The target was NrdH, a small bacterial glutaredoxin-like protein with a redox-active pair of cysteines.

Its site comprised loop residues Thr16, Arg18, Cys19, Val41 and Gly55 through Val59, helical Gln48, Phe51 and Phe52, and Val70 on a strand. The binder was a nanobody, numbered sequentially along its chain, and it started without a reliable modelled pose. All structures and outcomes here were computed, and none was measured.

Target sequence: MTAINIKSARVVIYTTLRCPHCQHLKRWLKRNKVPFLDFNVGKPGKMQKQFFEIGGQTVPLIVIGSNKFVGFNPNQLKKVLQREGLL

Starting nanobody: QVQLVESGGGSVQAGGSLRLSCVASGDISSNYRVGWFRQAPGKEREGVAALYTRDGRTYYADSVKGRFTVSLDNAKNTVYLQMNSLKPEDTALYYCAATRLGGYYPGGYFVFRYWGQGTQVTVSA

Predicted complex (target, then binder):
């Protein structure tokens, strides 16, 4: 079940502006040339509502296909992206 | 769905005490993180204290450790912030916030879903 709108990027992240781990994640994805959609969830609104509906609690939250990954773990993320053909 | 109403703010001289209350509509007693935040004019909103309602675990910003205490009264569905030894630097609009936790406790920055309107605390020298 994919409740997340994933287009050509195939990777969706949920972040806030003042989140160091979110900044590290974005830099890592850019360095590895992985396209992604970044949804800011720092304020009430559609994206924050969606974040909570999929069980979000903390940022960053990474969604790839039907899987979600809490926090930024580069080794785990690399393996998942390779499995999905995105690296 | 949770609504939060803060009260207990006011003016006090340095060294004084205030007790803030946050009354919640809806049951927060089992699986919520409830926090107090504050924002002084021209500054970023910052976390002050938090409580996990499931086990009573508490967290405090370094700037308030030893002076502030967060607590929960389950019967009244109310979270308190006891503020002692107040300093002019504690002057701010104080907000109560809450969010439901969904089992696993991850590291990272919590996104709080529910917010009160805030209560003003002013500490004069």
């Amino acid at each position: 079940m994919t409740a997340i709108n994933i287009k050509s990027a195939r990777v969706v992240i949920y972040t806030t502006l003042r989140c160091p781990h979110c900044q590290h994640l974005k830099r890592w994805l850019k360095r590895n040339k992985v396209p992604f959609l970044d949804f800011n969830v720092g304020k009430p609104g559609k994206m924050q509502k969606q974040f909570f509906e999929i069980g979000g609690q903390t940022v960053p939250l990474i969604v790839i296909g039907s899987n979600k990954f809490v926090g930024f773990n580069p080794n785990q993320l690399k393996k998942v992206l390779q499995r999905e053909g995105l690296l | 769905q949770v609504q939060l109403v803060e009260s207990g703010g006011g003016s006090v001289q340095a060294g004084g005490s205030l007790r803030l209350s946050c009354v919640a509509s809806g049951d927060i007693s089992s699986n919520y993180r409830v926090g107090w935040f504050r924002q002084a004019p021209g500054k970023e909103r910052e976390g002050v204290a938090a409580l996990y309602t499931r086990d009573g675990r508490t967290y405090y910003a370094d700037s308030v450790k030893g002076r502030f205490t967060v607590s929960l009264d389950n019967a009244k569905n109310t979270v308190y912030l006891q503020m002692n030894s107040l300093k002019p630097e504690d002057t701010a609009l104080y907000y109560c916030a809450a969010t439901r936790l969904g089992g696993y406790y991850p590291g990272g920055y919590f996104v709080f879903r529910y917010w009160g309107q805030g209560t003003q605390v002013t500490v004069s020298a």

## Design 1: Pro106His

Pro106His, in the nanobody's CDR3 loop, was predicted to weaken binding relative to the start. Histidine replaced a rigid proline with a polar ring, but neither version docked convincingly, so no contact could explain the difference.

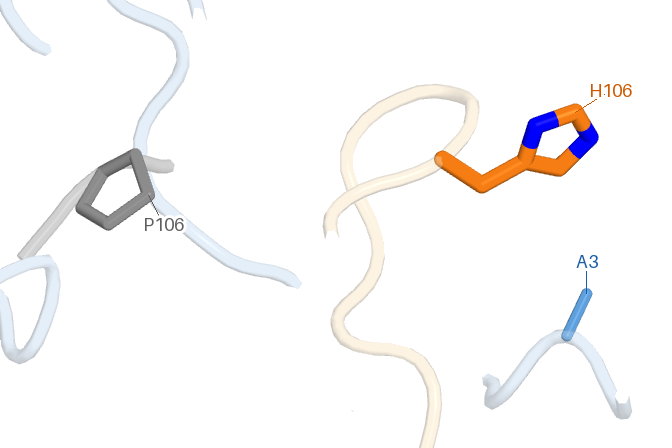
Pro106His near target Ala3, with the old binder laid onto the new pose, the old side chain gray, the new one orange and target residues blue. Dashes in these pictures mark polar contacts in a single prediction; some don't hold up in repeat predictions, and the text doesn't count them.

## Design 2: Pro106Ser

Pro106Ser came out behind the start in the prediction. Serine is small and leaves the backbone freer than proline does, but the pose was again too uncertain to interpret.

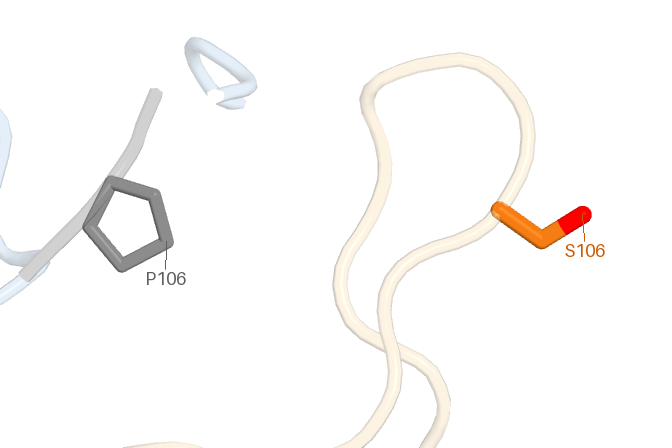
Pro106Ser, with the old binder laid onto the new pose and no target residue near enough to draw.

## Design 3: Arg113His

With Arg113His, also in CDR3, computed binding went down. A long, positive side chain became a shorter, mostly neutral one, with no trustworthy interface before or after.

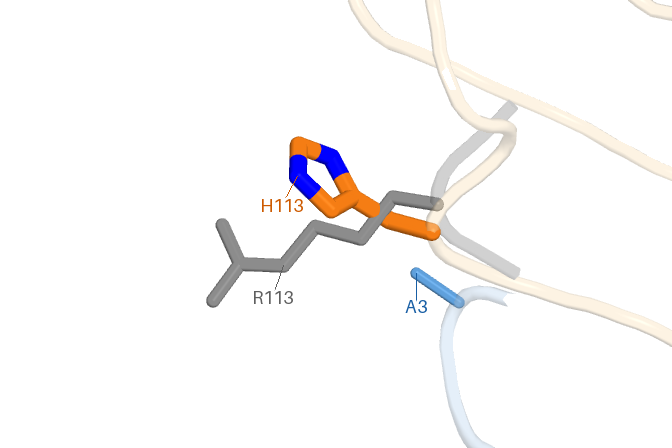
Arg113His near target Ala3, with the old binder laid onto the new pose.

## Design 4: Leu101Phe/Arg113Tyr

Leu101Phe/Arg113Tyr underperformed the start in silico. Adding two aromatic rings to CDR3 did not settle the pose, and their separate effects were unknown. The starting sequence remained the current lead.

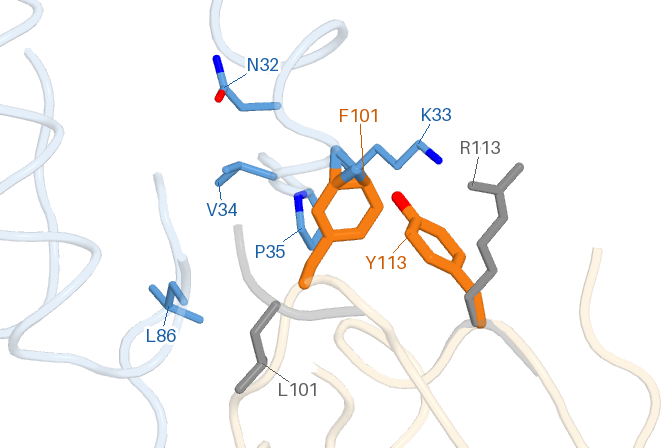
Leu101Phe/Arg113Tyr near target Asn32, Lys33, Val34, Pro35 and Leu86, with the old binder laid onto the new pose.

## Design 5: Phe112Tyr

Phe112Tyr, in CDR3, was predicted to strengthen binding greatly. A credible pose appeared, with the backbone of Tyr112 hydrogen-bonded to target Gln48. Phenylalanine has the same backbone, so this contact did not explain why the added hydroxyl helped. The design became the current lead.

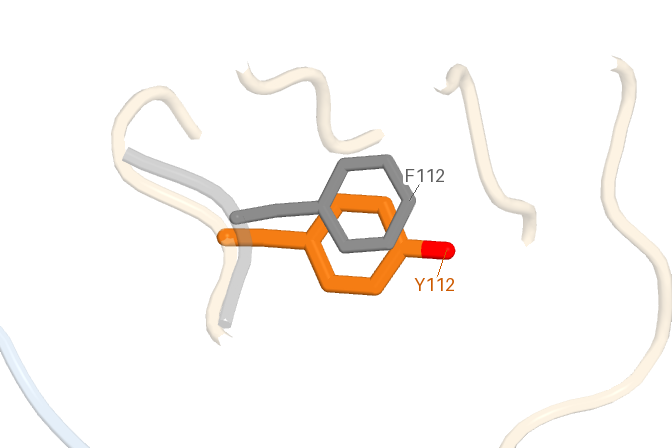
Phe112Tyr, with no target residue near enough to draw.

## Design 6: Gly108Phe

Gly108Phe sent computed binding sharply down. This CDR3 glycine had only grazed target Thr58 and Val59, and with phenylalanine the reliable pose disappeared. The ring may have lacked room, or the loop may have needed a bend that glycine allows. The change was dropped.

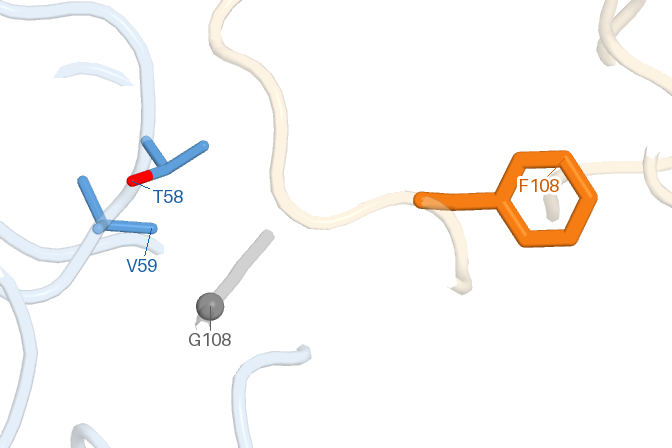
Gly108Phe beside target Thr58 and Val59, with the variant laid onto the earlier design's pose.

## Design 7: Phe110Tyr

Phe110Tyr outperformed the current lead in silico. In CDR3, Phe110 had rested against target Thr58, whereas tyrosine lay against Gln57 too. The binder's Tyr104 also gained a backbone hydrogen bond to Gln57, and Pro106 settled against that same residue. A ring with a polar tip plausibly suited these polar neighbours, and the change was kept.

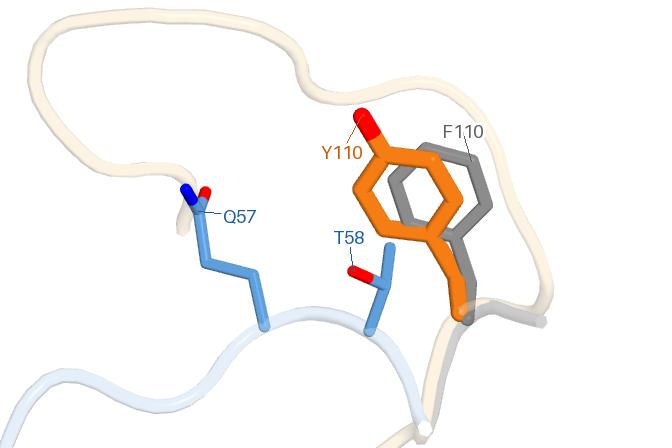
Phe110Tyr beside target Gln57 and Thr58.

## Design 8: Pro106Ala

Pro106Ala fell far behind in the prediction. Proline had nestled against target Gln57 and Thr58, but alanine held no lasting contact. The pose moved, and the binder's Tyr104 lost its backbone hydrogen bond to Gln57. Proline probably supplied both a packing surface and a constraint on the loop, and it stayed in the current lead.

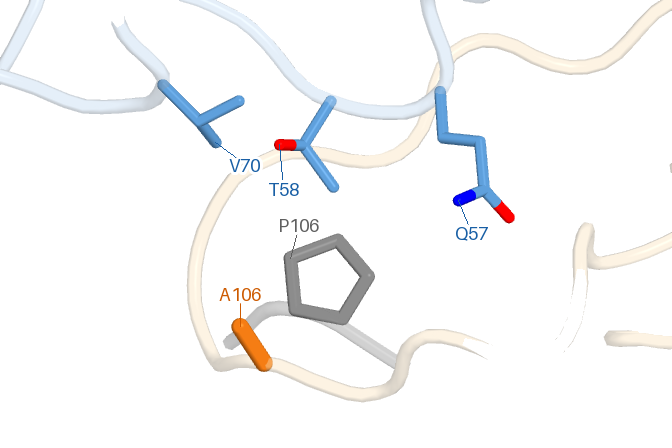
Pro106Ala with target Gln57, Thr58 and Val70.

## Design 9: Gly102Asn/Tyr109Leu

Computed binding went up with Gly102Asn/Tyr109Leu, both in CDR3. Asn102 retained glycine's backbone hydrogen bond to target Gln57, packed against Gly55 and Gln57, and added a side-chain hydrogen bond to the Gly55 backbone. A short amide is well suited to such an exposed main chain.

Leu109 gave up tyrosine's contact with target Arg18 but kept the packing on Cys19 and Val59 and the main-chain hydrogen bond with Val59. Neither change could be credited alone, and both entered the current lead.

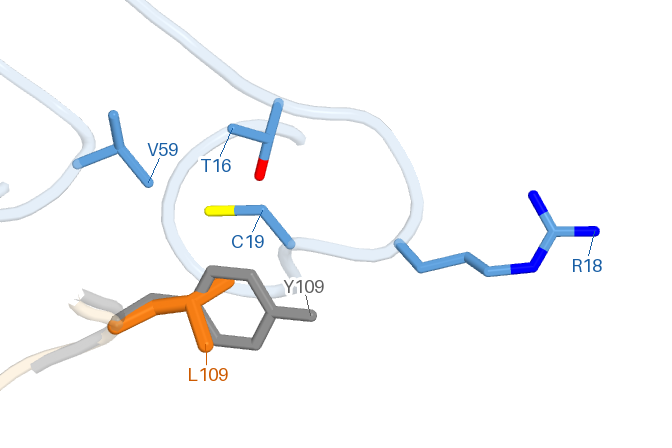
Tyr109Leu with target Thr16, Arg18, Cys19 and Val59.

## Design 10: Leu109Phe

Leu109Phe was predicted to weaken binding. The ring kept leucine's contacts and also reached target Arg18 and Pro20, but neighbouring interactions rearranged. The binder's Asn102 and Gly103 gained hydrogen bonds to target Gln57, and Tyr105 packed against it. Meanwhile, the Asn102 bond to Gly55, the Tyr104 bond to Gln57 and Pro106's packing on Gln57 were lost. The larger side chain may have pushed the loop into a poorer fit, and leucine was retained.

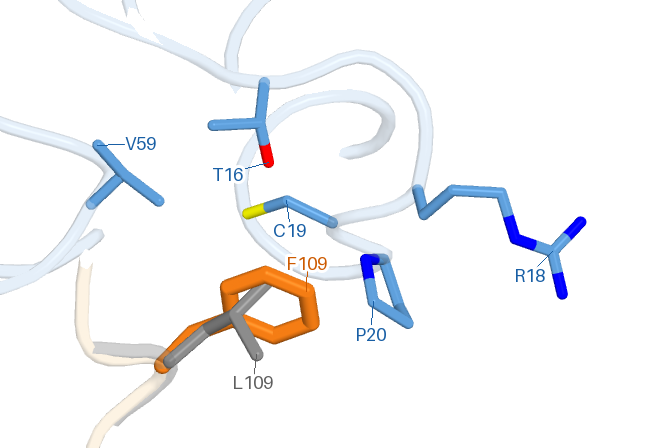
Leu109Phe with target Thr16, Arg18, Cys19, Pro20 and Val59.

## Design 11: Pro106Thr/Leu109Ile

Pro106Thr/Leu109Ile underperformed in silico and was set aside. Isoleucine preserved leucine's contacts with target Cys19 and Val59, including the main-chain bond. Threonine merely brushed Thr58, where proline had packed on both Gln57 and Thr58. That loss seemed the likelier cause, although the two changes were not separated.

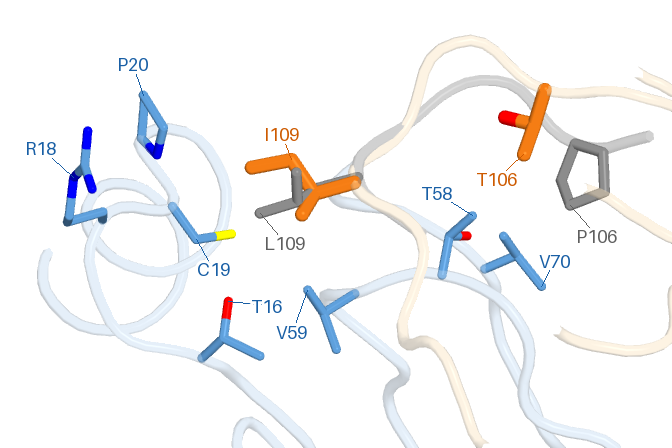
Pro106Thr/Leu109Ile with target Thr16, Arg18, Cys19, Pro20, Thr58, Val59 and Val70.

## Design 12: Pro106Tyr

Pro106Tyr caused a large drop in computed binding and was discarded. Despite its size, tyrosine found no stable contact to replace proline's with target Gln57 and Thr58. Taken with the alanine result, this suggested that proline's shape mattered more than side-chain volume.

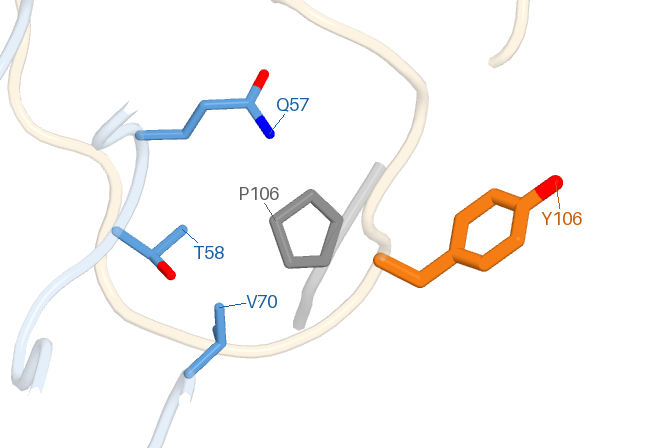
Pro106Tyr with target Gln57, Thr58 and Val70.

## Design 13: Arg33Ala/Pro106Ser

Arg33Ala/Pro106Ser came out well behind the current lead in the prediction. Position 33, in CDR1, had no persistent target contact in either form. Ser106 only skimmed target Thr58, and the hydrogen bonds from binder Asn102 to Gly55 and from Tyr104 to Gln57 disappeared. This fitted the other proline replacements, though an indirect role for Arg33 could not be excluded. Neither change was kept.

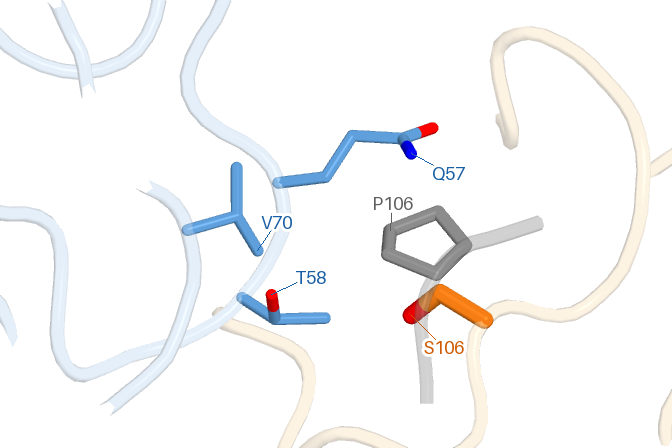
Pro106Ser with target Gln57, Thr58 and Val70.

## Design 14: Asn102Arg/Tyr104His

For Asn102Arg/Tyr104His, both in CDR3, computed binding went down. Arginine kept the backbone bond to target Gln57 and the packing on Gly55, but its longer side chain bonded to the Phe52 backbone instead of Gly55 and no longer packed on Gln57. His104 lost tyrosine's backbone bond to Gln57, and binder Pro106 also slipped off that residue. A looser hold on Gln57 was a plausible cause, attributable to either change, and the current lead stood.

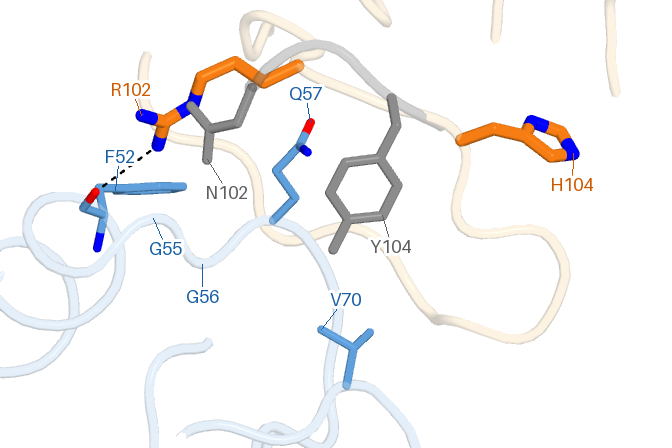
Asn102Arg/Tyr104His with target Phe52, Gly55, Gly56, Gln57 and Val70.

## Design 15: Arg100Thr

Arg100Thr was predicted to weaken binding substantially. Both residues made only glancing contact with target Gln57, yet the pose shifted and binder Pro106 stopped packing on Gln57. Direct contact at this CDR3 position explained little, so arginine may have supported the loop's shape. It was retained.

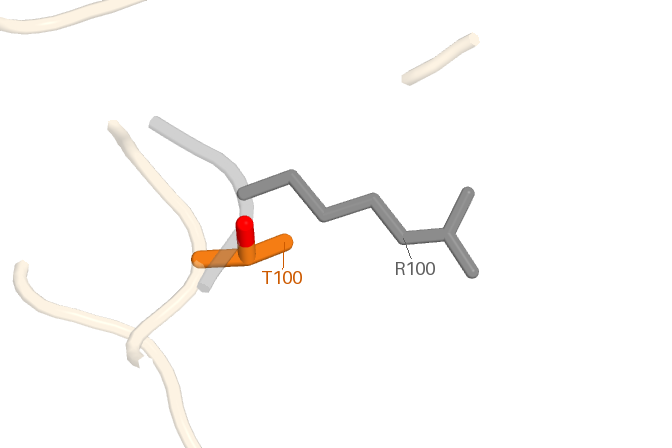
Arg100Thr, with no target residue near enough to draw.

## Design 16: Thr99Gln

Thr99Gln, at the base of CDR3, underperformed by a wide margin in silico. Glutamine packed against target Phe52, which threonine had hardly reached, and binder Asn102 gained a hydrogen bond to Gln57. These added contacts did not account for the decline, and the change was not kept.

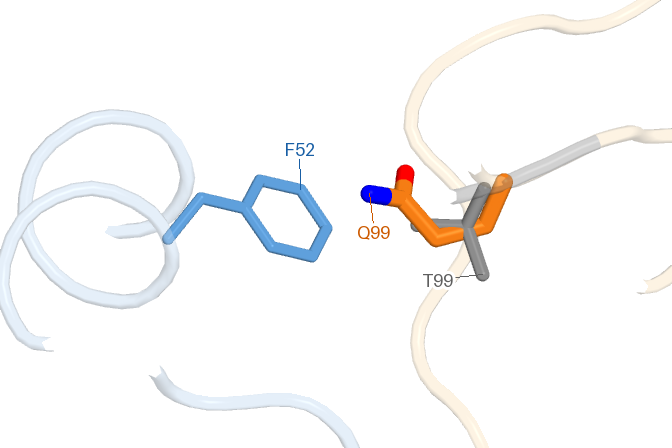
Thr99Gln beside target Phe52.

## The final design

Design 9 was the best overall, carrying Gly102Asn/Tyr109Leu/Phe110Tyr/Phe112Tyr. Its predicted binding was far better than the start's, and its modelled interface was confident.

Final nanobody: QVQLVESGGGSVQAGGSLRLSCVASGDISSNYRVGWFRQAPGKEREGVAALYTRDGRTYYADSVKGRFTVSLDNAKNTVYLQMNSLKPEDTALYYCAATRLNGYYPGGLYVYRYWGQGTQVTVSA

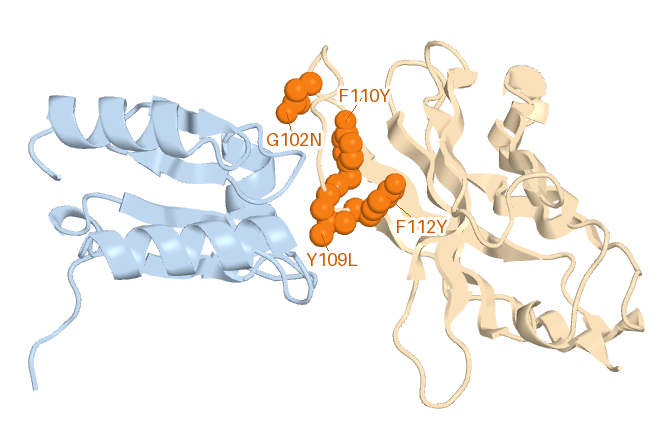
The final complex, with the target pale blue, the binder pale orange and side chains that differ from the start as orange spheres.

## What the target wants

The predictions favored a CDR3 laid along target Gly55 to Val59 and held by main-chain hydrogen bonds: binder Leu109 to Val59, and Asn102, Tyr104 and Val111 to Gln57. The preferred side chains were a short amide at 102 reaching the Gly55 backbone, and proline at 106 and tyrosine at 110 against Gln57 and Thr58. At 109, a medium aliphatic residue suited target Cys19 and Val59. Tyrosine at 112 accompanied the first reliable pose, for reasons the contacts left open.

Binder Val111 filled a largely hydrophobic patch of target Val41, Gln48, Phe51, Phe52 and Val59. Binder Arg113 lay against Phe52, and framework Glu44 formed a salt bridge with target Arg18. None of these three was varied once a pose existed, so their ideal side chains remained untested.

The predictions disfavored replacing the binder's Pro106, putting phenylalanine at 108 or 109, and pairing arginine at 102 with histidine at 104. They also disfavored Arg100Thr and Thr99Gln, although the original residues scarcely met the target. Preserving the loop's fit around target Gln57 appeared to matter more than adding contacts.